Side-chain replacements in a nanobody against a bacterial periplasmic heavy metal sensor

The target, a bacterial periplasmic heavy metal sensor: MEDGAGSFGVRRPLRFMAHRLELREEQVAELAAILDEMKTERAQAAVDHRRSVGVFADALAGEAFDEKAALEAAASRVKSAERLRDAVVRTLKRTHALLDADQRKQLAYLLRSGQLTI

The starting nanobody, numbered sequentially along the chain: QVQLQESGGGLVQAGGSLRLSCTASGRTDRILSMGWFRQAPGKEREFVATVYRISGSTDYADSVKGRFTISRDNAKNTVYLQMNSLKPEDTAVYYCAAAEGAAFGRAERYDYWGQGTQVTVSS

Backbone model:
């Protein structure tokens, strides 16, 4: 089972990037690790999101609106978003360090053209 | 199979320096990163520093940033930890660790471990 959808907005981000950036095999190995970390972080963010939806639903279901629980769930959403932001920047930084100058320019082009997204 | 051999531990005065070394032998071609963890008496093992083989990217625990530097000699399959401005709270057993996959300082993601070397920082 390959990478699946998520990283950089494509189904098989490792394979796509290896081809379009002309990655050396050793770069592919480290990029795979970088993308796996990002995939893990996105999966955690999805779990956090679903948990917060449950709390919001419970806050709405009772006789009185449970404002305290809703505020805590909303605060948790902010924290989860900050964690995801940090993961995205860390992924980009590590990818930049892995690539050479020509590969970086090509990646920037792919992002600007919409062929890859974050 | 990978084996990690550590060296360089010892006793040092506060404010002093030490340099730890760790050499990997065996099937090392799949190692993506090597790094250091430490464990003080009564505490959980904590991440110290790591370096990636291809990119040279490094990560440090906040407690050691600016004082410790990790470096790597790829030709020798060796990593070094230069420890400067040592404090008594740096006293611990330091463990070398290596990972074939995404580890990023998470101890459970490291595939190989050394036996540890004692670092003691006196007041």
């Amino acid at each position: 089972m390959e990478d699946g959808a998520g990283s950089f907005g494509v189904r098989r981000p490792l394979r796509f990037m290896a081809h379009r950036l002309e990655l050396r095999e050793e770069q592919v190995a480290e990029l795979a690790a970088i993308l796996d970390e990002m995939k893990t972080e996105r999966a955690q963010a999805a779990v956090d999101h679903r948990r917060s939806v449950g709390v919001f639903a419970d806050a709405l279901a009772g006789e009185a609106f449970d404002e305290k629980a809703a505020l805590e769930a909303a605060a948790s959403r902010v924290k989860s978003a900050e964690r995801l932001r940090d993961a995205v920047v860390r992924t980009l930084k590590r990818t930049h360090a892995l690539l050479d100058a020509d590969q970086r320019k090509q990646l920037a082009y792919l992002l600007r053209s919409g062929q890859l997204t974050i | 199979q990978v084996q990690l051999q550590e060296s360089g531990g010892g006793l040092v005065q506060a404010g002093g320096s030490l340099r730890l070394s760790c050499t990997a032998s065996g099937r090392t071609d799949r190692i993506l990163s090597m790094g250091w963890f430490r464990q003080a008496p009564g505490k959980e093992r904590e991440f110290v520093a790591t370096v990636y083989r291809i990119s040279g990217s490094t990560d440090y625990a906040d407690s050691v940033k600016g004082r410790f530097t990790i470096s790597r000699d790829n030709a020798k399959n060796t990593v070094y930890l230069q420890m400067n401005s040592l404090k008594p709270e740096d006293t611990a057993v330091y463990y070398c660790a290596a990972a074939e996959g995404a580890a990023f300082g998470r101890a459970e993601r490291y595939d190989y471990w050394g036996q540890g070397t004692q670092v003691t920082v006196s007041s």

All structures and binding changes described here were computed, and none was measured in the lab.

The first mutant combined S55->G and S57->T in the binder's CDR2. S55 had hydrogen-bonded to target E30 through both backbone and side chain and rested against target A97 and L98, while S57 only grazed target R94 and A97. This variant was predicted to bind more weakly than the running best, then the starting design. No reliable pose emerged. Losing the S55 hydroxyl was a plausible cause, though the two replacements could not be separated.

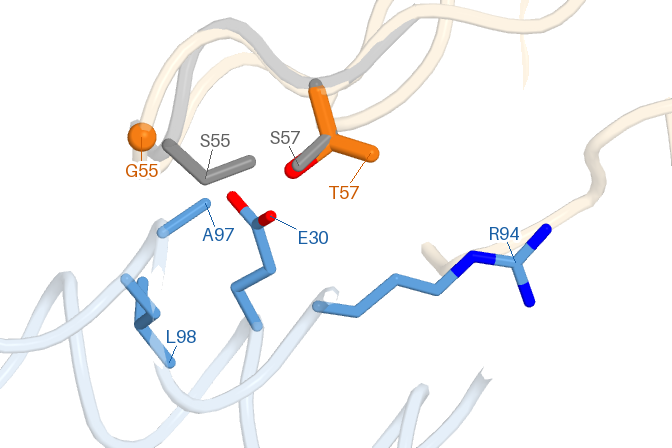
S55->G and S57->T overlaid on the earlier pose, with old side chains gray, new ones orange, and target E30, R94, A97 and L98 blue. Each close-up shows one of several predicted models, with close polar atoms joined by dashes; the discussion ignores those that don't recur across predictions.

Next, S55->H changed the same serine, while A102->Y changed a CDR3 alanine lying against target A33 and D36. As a result, predicted affinity was lost. The binder could not be placed with confidence, and either ring may have been too large for its site.

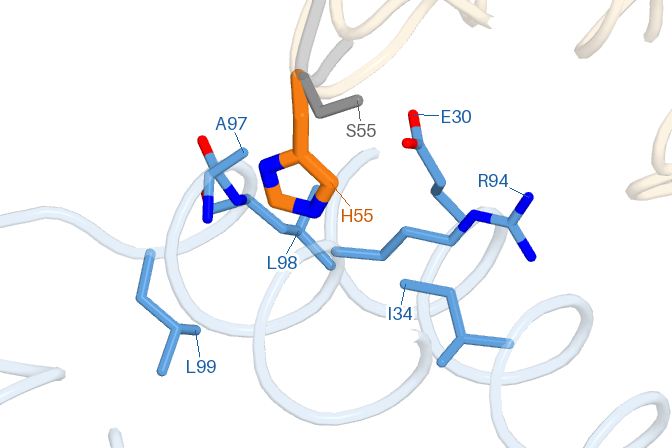
S55->H overlaid on the earlier pose, with target E30, I34, R94, A97, L98 and L99.

A102->Y was then paired with R106->K, at a CDR3 arginine salt-bridged to target E41. Judged against the running best, the modelled hold was looser. There was no dependable pose to inspect. Since lysine kept the charge, I suspected the tyrosine, but it was never tested alone.

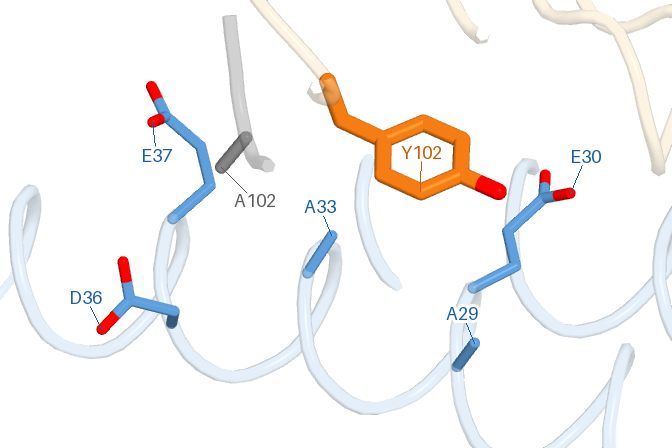
A102->Y, with target A29, E30, A33, D36 and E37.

Y52->H and F104->R replaced two binder aromatics, Y52 lying against target E30 and F104 against target A33, E37 and R94. The variant was a weaker predicted binder than the running best. Its placement was uncertain, though less hydrophobic surface or a new positive charge near target R94 could have contributed.

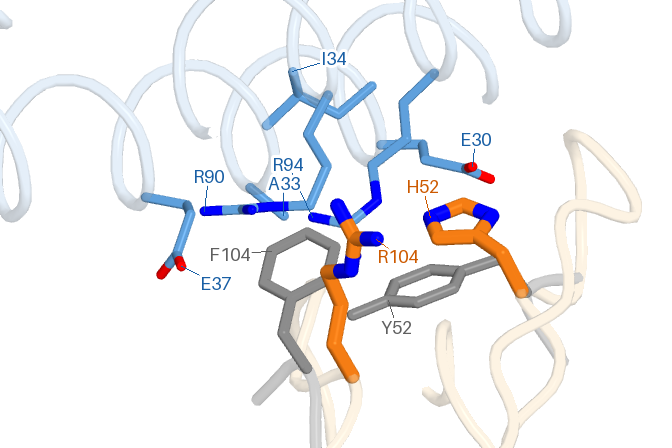
F104->R and Y52->H overlaid on the earlier pose, with target E30, A33, I34, E37, R90 and R94.

S57->G, on its own, removed the side chain that brushed target R94 and A97. With this replacement, computed affinity fell. No convincing pose was found, and such faint contacts hardly explained the loss. Glycine may have made CDR2 too flexible.

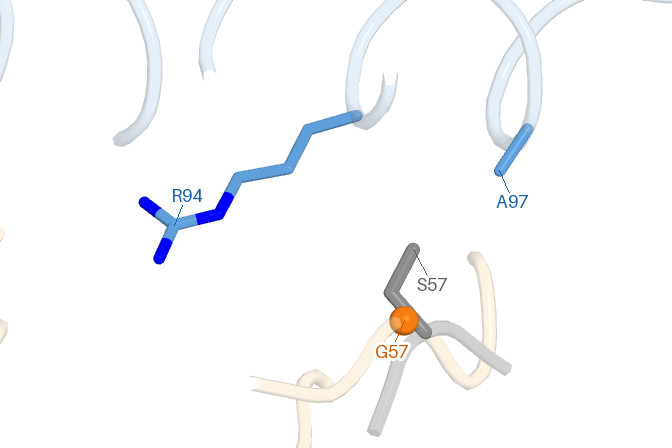
S57->G, with target R94 and A97.

I54->L came together with R106->W. Binder I54 had nestled against target E26 and L98, with a backbone hydrogen bond to target E30, and R106 had paired with target E41. The predicted grip was looser than that of the running best. Without a trustworthy pose, I could not distinguish the effect of altered branching at 54 from that of a bulky neutral ring at 106.

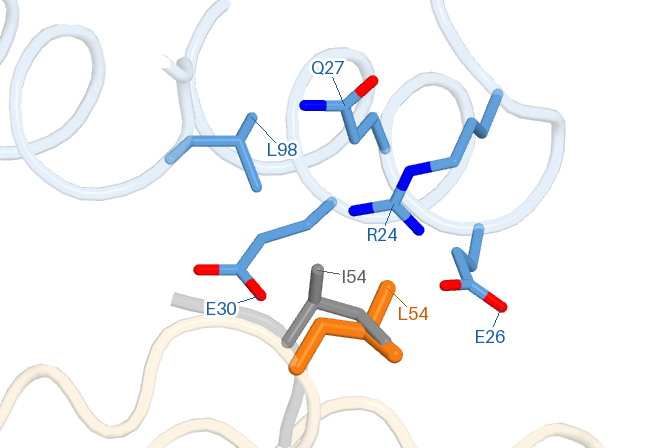
I54->L overlaid on the earlier pose, with target R24, E26, Q27, E30 and L98.

G105->D put a carboxylate on a CDR3 position that had made no consistent contact with the target. This variant was predicted to be a stronger binder, and it became the running best. D105 formed a salt bridge with target R83, which apparently outweighed its closeness to the like charge of target E41. Elsewhere, binder Y52 and S57 gained packing against target R94, as did I54 against target E30, while binder D59 lost its salt bridge to R94.

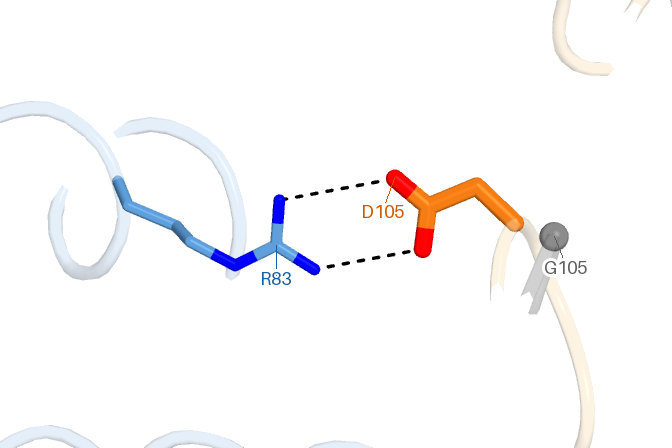
G105->D and target R83, with the old binder overlaid on the new pose.

With D105 carried forward, S55->Y replaced the serine that bonded to target E30 beside A97 and L98. A large amount of predicted affinity was lost as a result. The binder had no well-defined placement. Taken with the glycine and histidine mutants, this suggested that position 55 needed a side chain both small and able to hydrogen-bond.

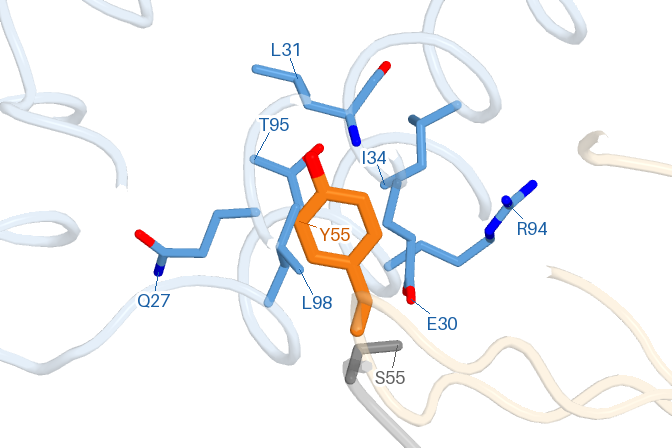
S55->Y overlaid on the earlier pose, with target Q27, E30, L31, I34, R94, T95 and L98.

The next mutant joined Y52->L to A103->P. Binder Y52 now leaned on target R94, and A103 had no lasting contact. Against the running best, the modelled hold was far firmer, and both replacements were carried forward with D105. L52 fitted against target E30, I34 and R94, and the backbones of binder P103 and A102 hydrogen-bonded to R94. Binder D59 regained its bridge to R94, and binder R53 added a backbone bond to target E30. Packing was lost between binder L32 and target A29, and between A102 and target D36. Leucine may have sat better between the target helices while proline stiffened CDR3, but neither could be credited alone.

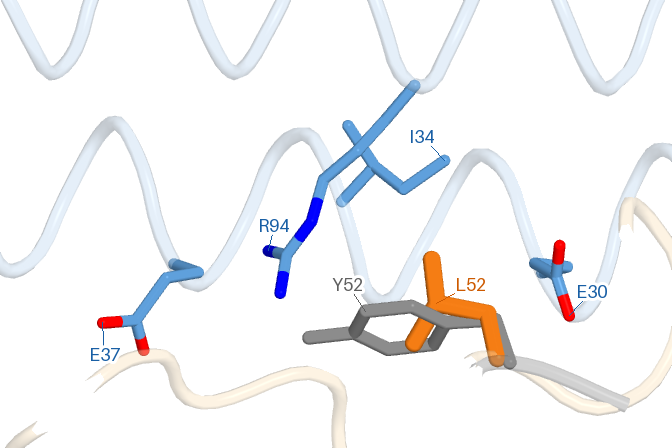
Y52->L, with target E30, I34, E37 and R94.

F104->W enlarged a binder ring that by now rested on target R90. The variant was a far weaker predicted binder than the running best. It adopted a different pose, with W104 against target R51, suggesting that the indole did not fit the original site.

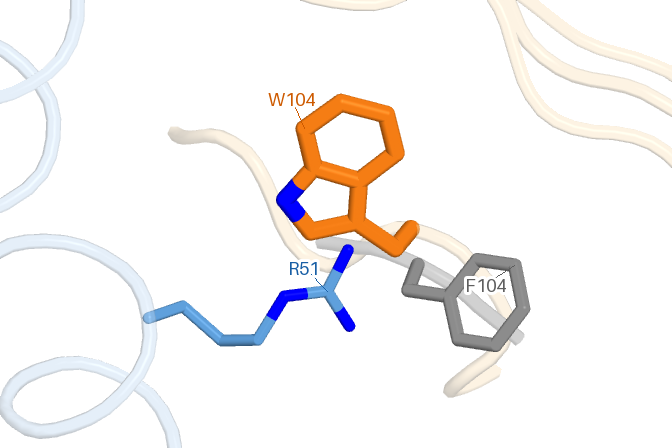
F104->W and target R51, with the old binder overlaid on the new pose.

F104->W was also combined with L32->I, at a CDR1 leucine that only skimmed target A29, E30 and A33. With this pair, computed affinity dropped steeply. The pose again changed, putting I32 against target E72 and A75 and W104 against target R51. Tryptophan alone had caused a large loss, so little could be inferred about the isoleucine.

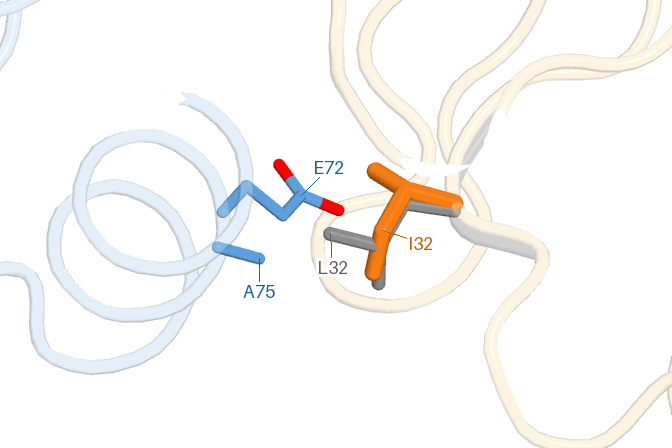
L32->I and target E72 and A75, with the old binder overlaid on the new pose.

Another mutant paired F104->W with I54->L, where the isoleucine had contacted target E26, E30 and L98 and made a backbone bond to E30. Its predicted hold was far looser than that of the running best. In the altered pose, L54 met target K68 and E72, bonding to E72 through the backbone, and W104 scarcely reached target R51. The shared tryptophan was the simplest explanation for the move.

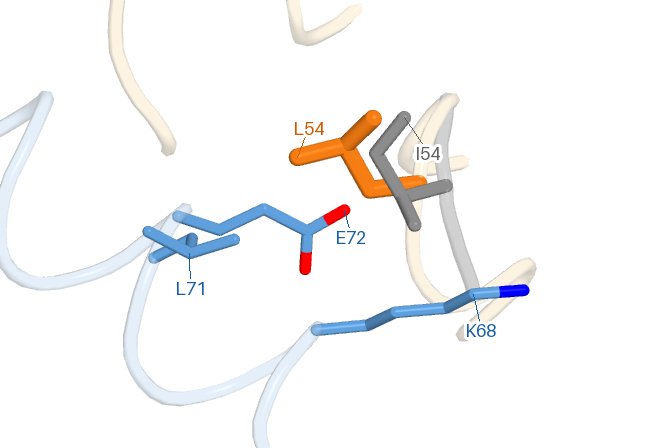
I54->L and target K68, L71 and E72, with the old binder overlaid on the new pose.

L32->F, alone, changed the leucine at the edge of target A29, E30 and A33. This variant was predicted to bind far more weakly than the running best. It gave no reliable pose, and the leucine's slight contacts did not account for so large a loss. The ring may have crowded the target helix or the binder's neighbouring loops.

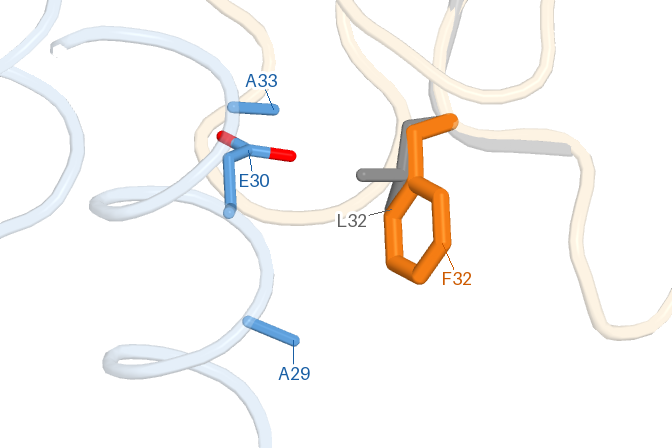
L32->F overlaid on the earlier pose, with target A29, E30 and A33.

R106->E reversed the charge of a residue that bridged to target E41 but also lay near the positive target R83. Predicted affinity was neither clearly gained nor lost, and the running best kept its arginine. E106 sat near the like charge of E41, binder D105 no longer did, and binder R109 lost a hydrogen bond to target T40. With both charges nearby on the target, the gains and losses may have roughly cancelled.

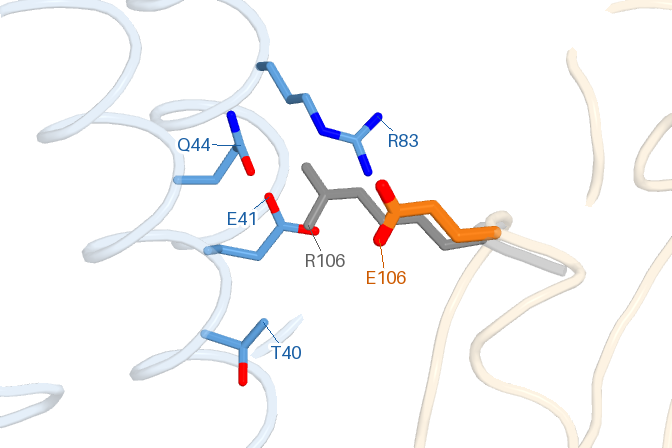
R106->E, with target T40, E41, Q44 and R83.

F104->T exchanged the ring on target R90 for a small polar side chain. Compared with the running best, the modelled grip was far looser. No pose could be trusted, but threonine probably could not supply the broad face that phenylalanine had laid against the arginine.

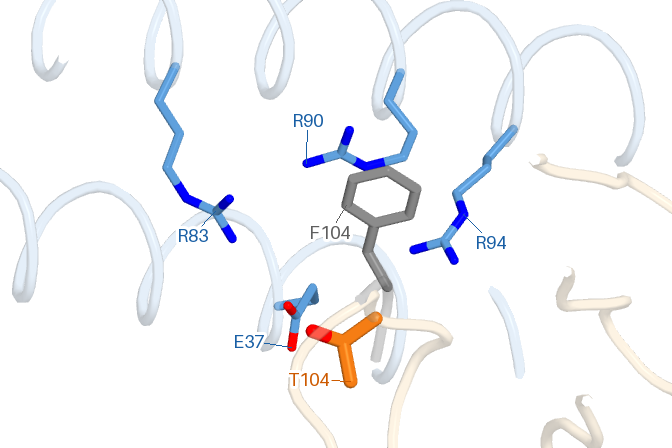
F104->T overlaid on the earlier pose, with target E37, R83, R90 and R94.

D105->S removed the carboxylate that paired with target R83 and lay near target E41. The variant was a much weaker binder than the running best in the prediction. S105 made no persistent contact, binder R106 was no longer close to R83, and binder R109 lost its bond to target T40. Since both glycine and serine fared worse than aspartate, the salt bridge probably mattered more than simply having a side chain.

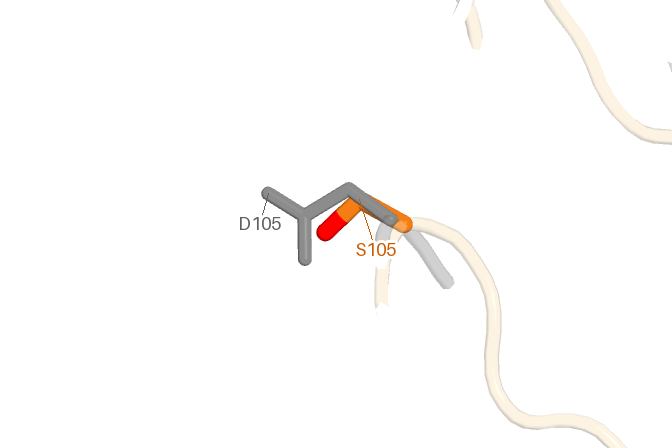
D105->S, with the old binder overlaid on the new pose and no target residue near enough to draw.

A102->H was combined with F104->N. Binder A102 had been tucked against target A33 and I34, with a backbone bond to target R94, and F104 had covered target R90. These replacements cost a great deal of predicted affinity. The pose was unresolved, and crowding at 102, loss of the ring at 104, or both could have been responsible.

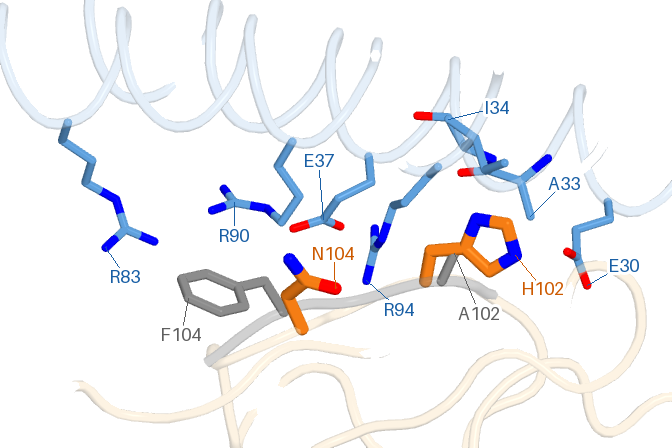
A102->H and F104->N overlaid on the earlier pose, with target E30, A33, I34, E37, R83, R90 and R94.

The best design overall carried Y52->L, A103->P and G105->D. It had a confidently modelled interface and was predicted to bind far better than the starting nanobody.

Its sequence: QVQLQESGGGLVQAGGSLRLSCTASGRTDRILSMGWFRQAPGKEREFVATVLRISGSTDYADSVKGRFTISRDNAKNTVYLQMNSLKPEDTAVYYCAAAEGAPFDRAERYDYWGQGTQVTVSS

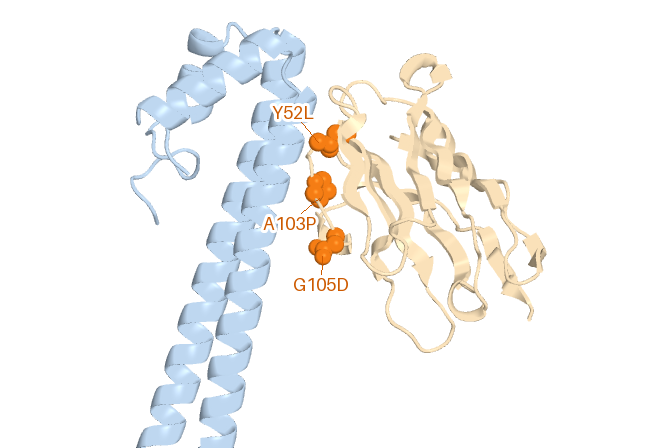
The whole final complex, with the target pale blue, the binder pale orange and side chains that differ from the start as orange spheres.

The predictions favored a binder that gripped this helical surface around target E30 and R94. In CDR2, that meant aliphatic side chains at 52 and 54, reaching target I34 and L98 respectively, a small hydrogen-bonding serine at 55 for E30, and serine retained at 57. The binder's acidic D59 paired with target K93 and R94. In CDR3, they favored a small A102 and a proline at 103, both offering their backbones to R94, along with phenylalanine at 104 against target R90 and aspartate at 105 facing target R83. Binder R109 bridged to target E37 but was never varied, and L52 and P103 were supported only as a pair. Position 106 tolerated charge reversal despite its salt bridge.

The clearest things to avoid, according to the predictions, were bulky rings at binder positions 32 and 55, glycine at 57, a larger ring or a small polar residue at 104, and loss of the negative charge at 105. Large side chains at 102 and leucine at 54 also looked unfavorable, though they appeared only alongside other replacements.